Client: My target is a stress responsive A/B barrel domain: MIKHIVMWTLKEKAEGASKKENIAKMKAMLESLEDKIEEIKAFEVGVNYNDSKAAHDLLLYSEFEDKDALARYQVHPDHVKVAEFVRAVTEDRAVVDYQL

My starting binder is a nanobody: EVQVVESGGGLVQPGGSLRLSCAASGFPSSFDNILIGWYRQAPGNQHERVAIIIGGGAAFYPDSVKGRFTISRDNAKNTGYLQMNSLKSEDTAVYYCATEDLYAPRYDDEYWGQGTQVTVSS

Here is the predicted structure of the unmutated complex.
């Protein structure tokens, strides 16, 4: 089982909306993928509650059967569409991919 | 600096084949993490994505080209390819290679080539 973890910081303003508005929209768009992409085995989107200098704004926790499933997720047309919005509203990301 | 250069365009008859190449260099990350896409634009139209591939070899095609176009990559050469078979007049366009580092810490820019003309005409 592959774990794919992503954390983002969002721009203060983008796509005609505030950071808070874009966090809510980004969370909803990411969550919509779970019903559309069969490769997703677990999917959780978390909004950070604790403000700090090390904090990111939003986290994705996701699980895939193997590396091939993760790759198919990454090229999936629904994922690509969501990724376009994510790119438009985010500033930085950190990624950890692992398996136990 | 990142560079993306397309080649392989030209004039071909309907039903013919062409192979486009996309030479990419200058990425700070492993090429395996680089998403390669082929896009096309006919005059007066927006860009249409015709193929996309990630380093593990997973690829996607829209219905308009599925079964006729094949995207591939040679990670040792930092090169992507688009094999276009059974070409139709509707495939006439400028074809662009675009690359994105899926693991870059910032979403600065996609990197696009200058385009290569494909003309399908009898």
């Amino acid at each position: 089982m592959i774990k794919h973890i992503v954390m983002w910081t969002l721009k203060e303003k983008a796509e005609g909306a505030s950071k808070k508005e874009n966090i809510a929209k980004m969370k909803a768009m990411l969550e919509s993928l779970e019903d559309k992409i069969e490769e997703i085995k677990a999917f959780e989107v978390g909004v950070n509650y604790n403000d700090s200098k090390a904090a990111h704004d939003l986290l994705l926790y996701s699980e895939f059967e193997d590396k091939d499933a993760l790759a198919r997720y990454q090229v999936h047309p629904d994922h690509v569409k969501v990724a376009e919005f994510v790119r438009a509203v985010t500033e930085d990301r950190a990624v950890v991919d692992y398996q136990l | 600096e990142v560079q993306v250069v397309e080649s392989g365009g030209g004039l071909v008859q309907p039903g013919g084949s062409l192979r486009l190449s996309c030479a990419a260099s200058g990425f700070p990350s492993s090429f395996d993490n680089i998403l390669i896409g082929w896009y096309r634009q006919a005059p007066g139209n927006q860009h249409e994505r015709v193929a996309i591939i990630i380093g593990g070899g997973a690829a996607f095609y829209p219905d308009s080209v599925k079964g006729r176009f094949t995207i591939s990559r040679d990670n040792a050469k930092n090169t992507g390819y688009l094999q276009m078979n059974s070409l139709k007049s509707e495939d006439t366009a400028v074809y662009y290679c675009a690359t994105e580092d899926l693991y870059a810490p910032r979403y600065d820019d996609e990197y696009w080539g200058q385009g290569t003309q494909v003309t399908v005409s009898s």

How does it sit on the target?

Consultant: The structures and binding changes here all come from computational predictions, not measurements. Numbering is sequential along each chain, with no antibody scheme.

The binder's CDR3 lies along a target strand, and D101, L102, A104 and P105 form backbone hydrogen bonds with target R93. Binder Y103 hydrogen-bonds to target Q74 and D97, while Y107 nestles among target W8, V86, R87, T90 and R93. Binder R106 pairs with target E91 and D92, and binder E100 and E110 with target R87. In CDR2, I54, A58 and F60 cover the target's helical surface at A71, R72, V75 and P77, and framework R49 reaches target V80 and E84.

Client: How would you describe the impact of the first step, E110→Q in CDR3, on binding?

Consultant: Negligible, the predictions suggest, so the start remains the running best. Glutamine still rests against target R87 but gives up the salt bridge, which implies that this charge pair adds little.

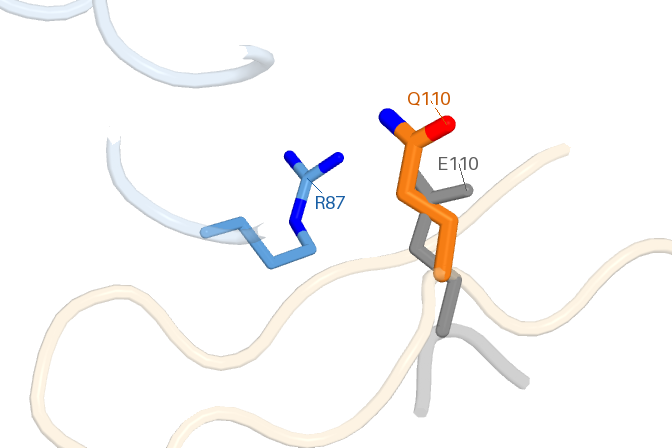
E110→Q beside target R87, with the old side chain gray, the new one orange and target residues blue. Throughout, dashed lines are the polar contacts of just the one model drawn; the discussion ignores those that don't recur across predictions.

Client: What would you expect F60→E in CDR2, with E110→R, to do to binding strength, if anything?

Consultant: I would expect them to strengthen it, and both are carried forward. E60 touches target V75 and P77, as phenylalanine does. R110 forms a salt bridge with target E84, though it sits near the like charge of target R87. Binder D109 now pairs with that arginine and E100 leans against it, perhaps offsetting the repulsion. Neither change can be credited alone.

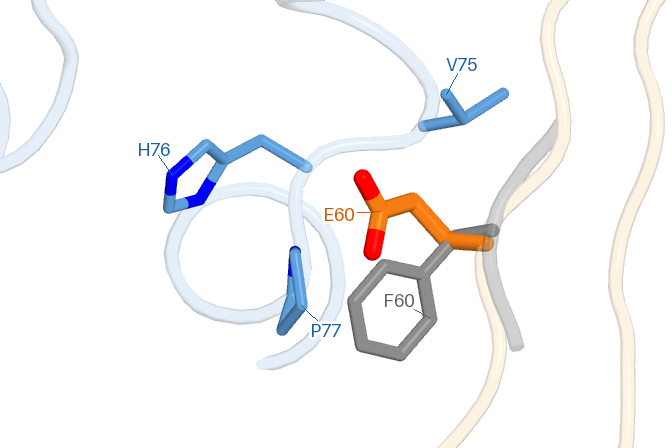
F60→E with target V75, H76 and P77.

Client: Is it true that L102→D and R110→G, both in CDR3, would leave binding unaffected?

Consultant: No, predicted binding drops sharply, and neither is kept. The binder cannot be placed reliably, so there are no new contacts to read. Glycine cannot reproduce the bridge to target E84, and aspartate puts a charge where leucine lies against target Q74. Either could be costly.

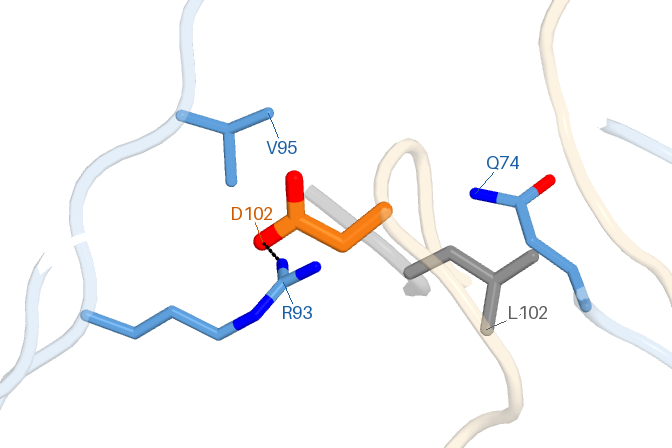
L102→D with target Q74, R93 and V95.

Client: Relative to the running best, would A104→G in CDR3 be expected to raise or lower binding?

Consultant: Lower it, by prediction, so alanine stays. The backbone hydrogen bond to target R93 survives, although binder A58 loses touch with target R72. Glycine may make the loop more flexible and harder to hold in its bound shape, but the local contacts do not explain the drop.

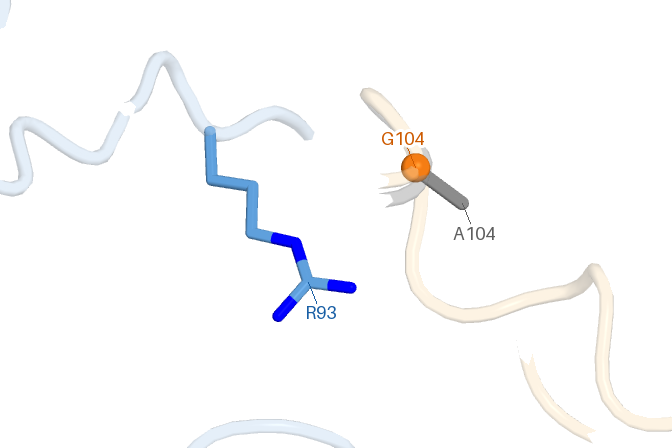
A104→G beside target R93.

Client: Would L102→M help or hurt the interaction?

Consultant: Hurt, in the model, so leucine stays. Methionine keeps the contact with target Q74 and the backbone bond to R93. Elsewhere, binder A58 trades target R72 for V75, and binder Y103 no longer lies against target D97. Branched leucine may seat the loop better than a more flexible chain does.

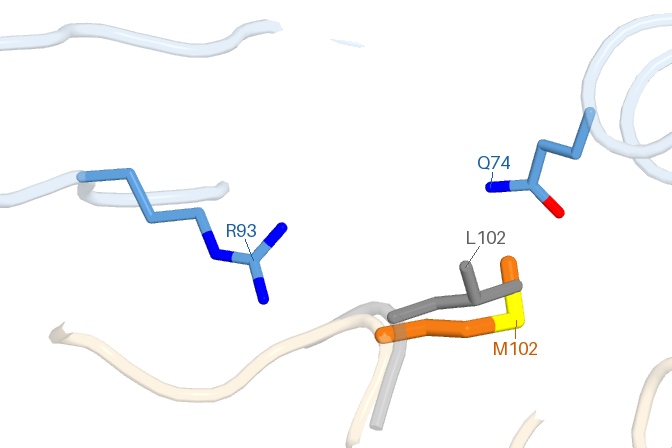
L102→M with target Q74 and R93.

Client: Is binding lower or higher after A58→W in CDR2?

Consultant: Much lower, as computed, and the change is dropped. Tryptophan touches target A71 and R72, as alanine does, and also reaches D68. An added contact need not be favorable: the large ring probably crowds a place where CDR2 comes close to the helix.

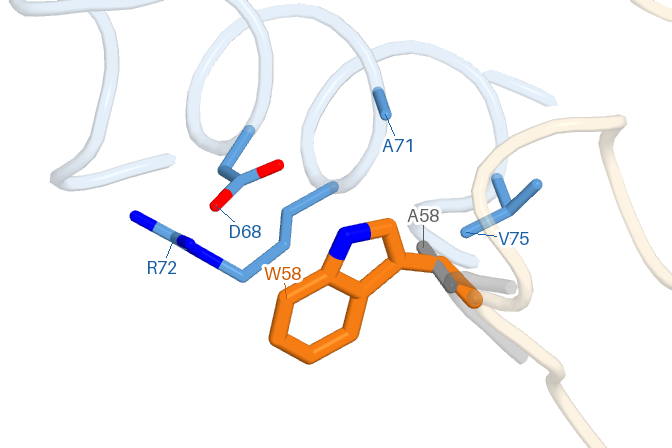
A58→W with target D68, A71, R72 and V75.

Client: How would you describe the impact of G56→R, also in CDR2?

Consultant: Positive, the model predicts, and this becomes the running best. Glycine has no lasting contact with the target, whereas arginine reaches the helix to form a salt bridge with target D68. That pairing seems to outweigh losses at target R87, which gives up its bridge to binder D109 and its close fit against E100.

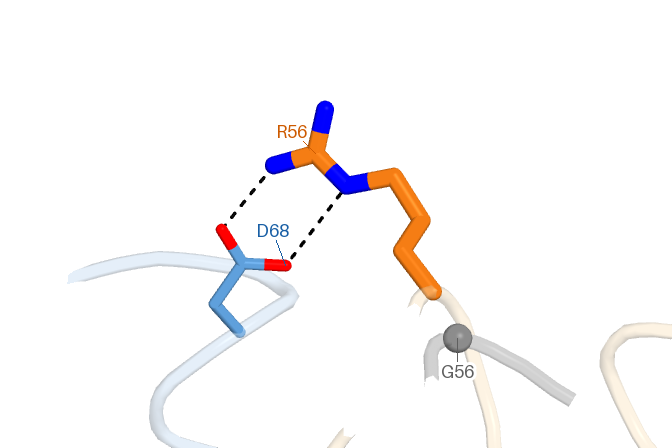
G56→R beside target D68.

Client: What would you expect E60→L to do to binding strength?

Consultant: Probably nothing, going by the prediction, so E60 stays. Leucine keeps the contact with target P77 but loses V75. Although both are nonpolar, a hydrophobic side chain brings no evident advantage here.

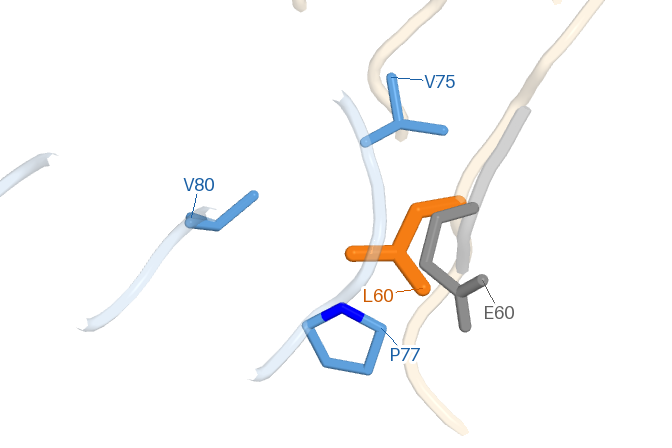
E60→L with target V75, P77 and V80.

Client: Would L102→E with R106→H, both in CDR3, leave binding unaffected?

Consultant: No, modelled binding falls steeply, and the running best stands. No trustworthy bound arrangement emerges. Histidine, being mostly neutral, is a poor substitute in the salt bridge with target D92, and position 102 again has an acid replacing the leucine that meets target Q74. The acid is suspect, but neither step isolates it.

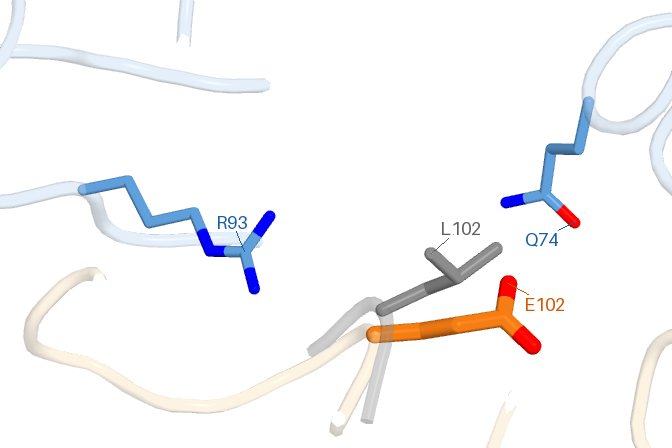
L102→E with target Q74 and R93.

Client: Would I54→A in CDR2 be expected to raise or lower binding?

Consultant: Raise it, according to the model, and the change is carried forward. In the design going into this step, isoleucine touches target A71, Q74 and V75; alanine keeps only A71. However, binder R49 now rests on target V80, and binder R56 on target K67. Less bulk may let the neighboring surfaces settle together.

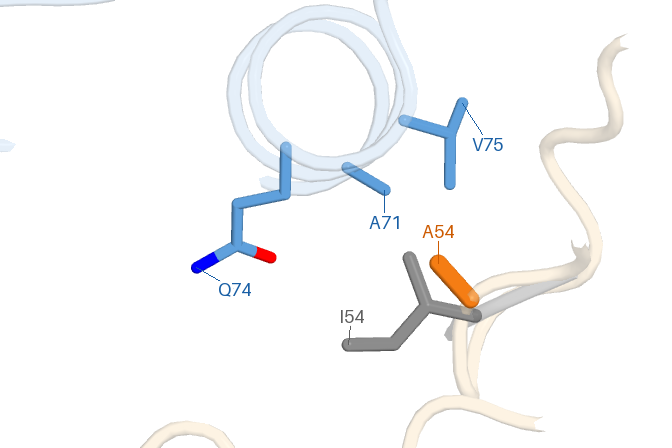
I54→A with target A71, Q74 and V75.

Client: Would A54→I together with R56→K help or hurt?

Consultant: They are predicted to hurt, so A54 and R56 stay. Isoleucine regains target V75, while binder R49 loses target V80. Lysine only grazes target D68, without arginine's salt bridge or its contact with K67. The previous step already counts against isoleucine, so lysine's share is uncertain.

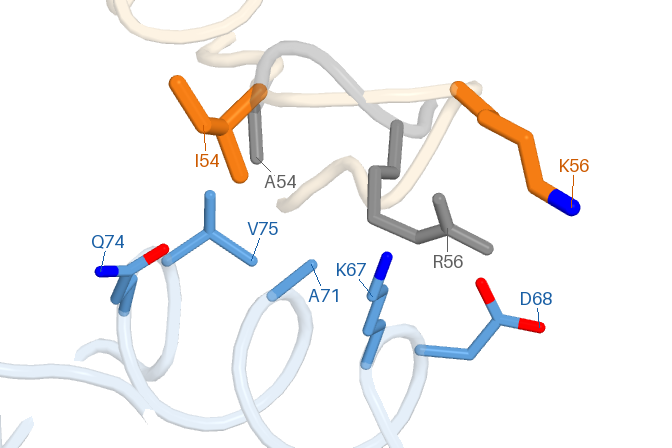
A54→I and R56→K with target K67, D68, A71, Q74 and V75.

Client: Is binding lower or higher after E60→N with R106→S?

Consultant: Neither; computed binding is essentially the same, and the running best is unchanged. Asparagine keeps the contacts with target V75 and P77. Serine loses the salt bridges to target E91 and D92 and merely brushes that strand. Those bridges look dispensable, unless the two changes cancel out.

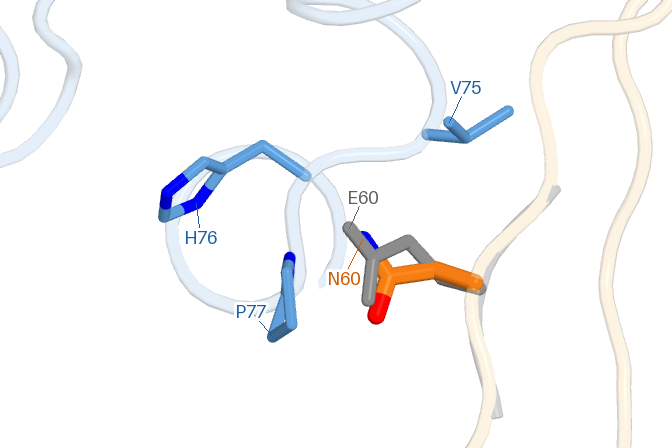
E60→N with target V75, H76 and P77.

Client: How would you describe the impact of I53→Y in CDR2?

Consultant: Negative, in the prediction, so isoleucine stays. Both residues hardly reach target V75, which suggests an indirect effect, perhaps the ring shifting the loop. Binder R56 gains close contact with target D68 and A71, but binder R49 leaves target V80, and Y103 loses its hydrogen bond to target Q74.

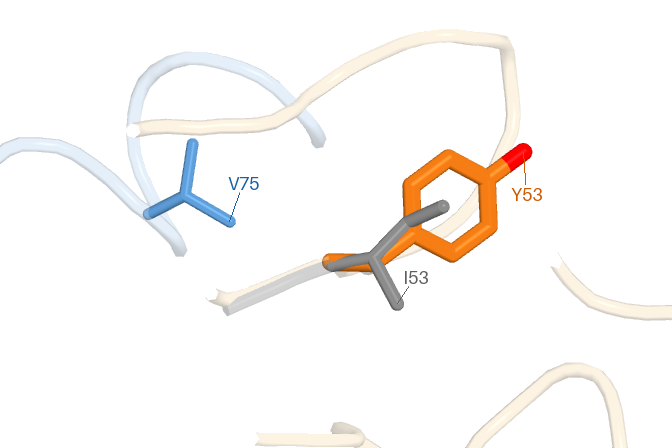
I53→Y beside target V75.

Client: What would you expect from R56→Y in CDR2 with Y107→H in CDR3?

Consultant: I would expect far weaker binding, and neither is kept. Y56 lies against target K67 and A71 but cannot form the salt bridge to D68. H107 makes no stable contact, giving up tyrosine's hydrogen bonds to target W8 and R93 and its snug fit around them. Other CDR3 contacts rearrange: P105 loses its backbone bond to target R93, E100 loses its bridge to target R87, and R106 turns from target E91 toward R87. This suggests that Y107 anchors the loop, though the two effects are not separated.

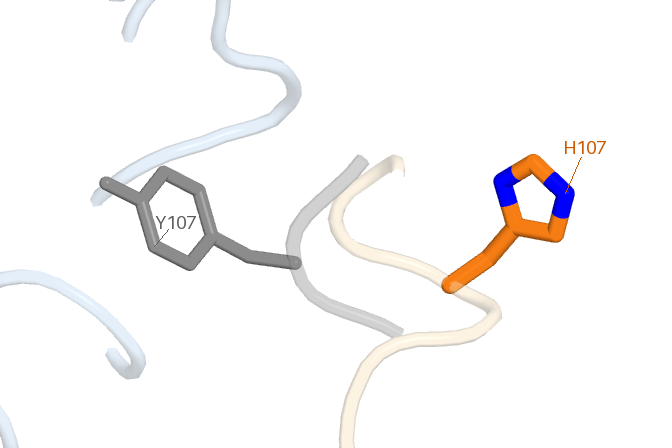
Y107→H, with the old binder laid onto the new pose and no target residue close enough to be drawn.

Client: Is it true that L35→W in CDR1, with A54→N, would leave binding unaffected?

Consultant: No, a large drop is predicted, so both are set aside. Where leucine just skims target V75, tryptophan presses on V75 and V80. Asparagine keeps target A71, hydrogen-bonds to its backbone and also meets V75. Meanwhile binder R49, A58 and L102 lose target V80, R72 and Q74, respectively. The combined bulk may wedge the surfaces apart.

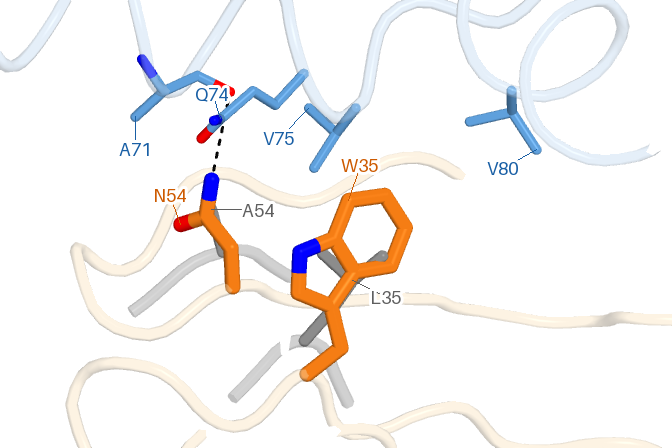
A54→N and L35→W with target A71, Q74, V75 and V80.

Client: Relative to the running best, would A54→G with L102→R raise or lower binding?

Consultant: Lower it greatly, by the model's estimate, and neither is adopted. Glycine loses target A71 and scarcely reaches V75. R102 keeps the backbone bond to target R93 but loses leucine's contact with Q74. A charge at 102 again accompanies a large drop, though losing alanine's methyl group may contribute.

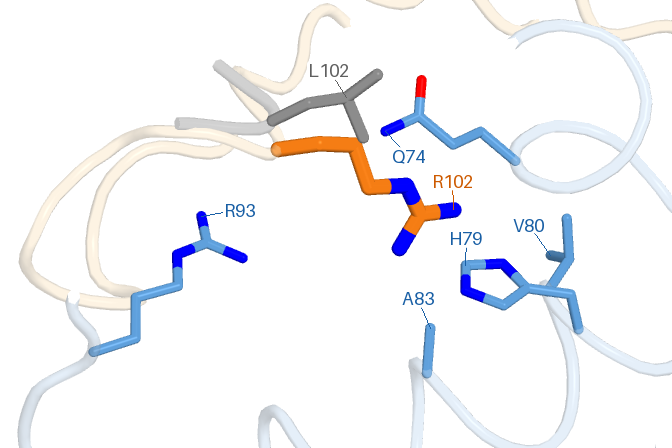
L102→R with target Q74, H79, V80, A83 and R93.

Client: Which design is best overall?

Consultant: The one carrying I54→A, G56→R, F60→E and E110→R. It is predicted to bind far better than the start, and its interface is modelled with confidence. Its sequence is: EVQVVESGGGLVQPGGSLRLSCAASGFPSSFDNILIGWYRQAPGNQHERVAIIAGRGAAEYPDSVKGRFTISRDNAKNTGYLQMNSLKSEDTAVYYCATEDLYAPRYDDRYWGQGTQVTVSS

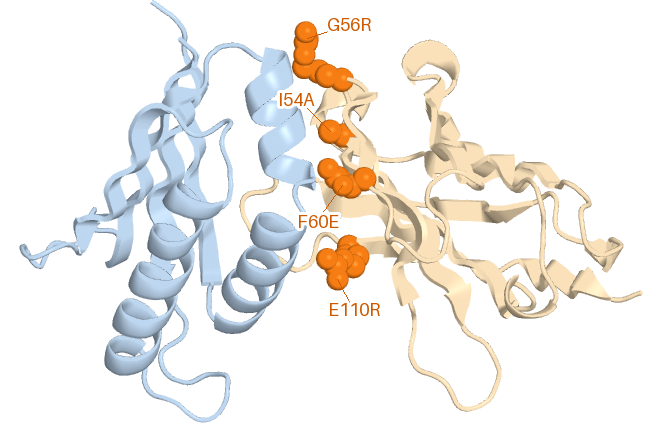
The final complex, with the target pale blue, the binder pale orange and side chains that differ from the start as orange spheres.

Client: What does this target want from a binder?

Consultant: The predictions favor a CDR3 whose backbone is held against target R93, with tyrosine at 103 bonding to target Q74 and D97, and tyrosine at 107 tucked beside target W8. They prefer leucine to methionine at binder position 102 and alanine to glycine at 104. Every design with a charge at 102 fares much worse, though always alongside another change.

Against the target's helices, they favor small alanines at binder positions 54 and 58, and arginine at 56 reaching target D68. Arginine at 110, facing target E84, is favored jointly with the change at 60. Binder positions 60 and 106 appear tolerant. Avoid large rings at 53 and 58, and added bulk at 35 and 54 together: on this surface, a close fit seems to matter more than extra contacts.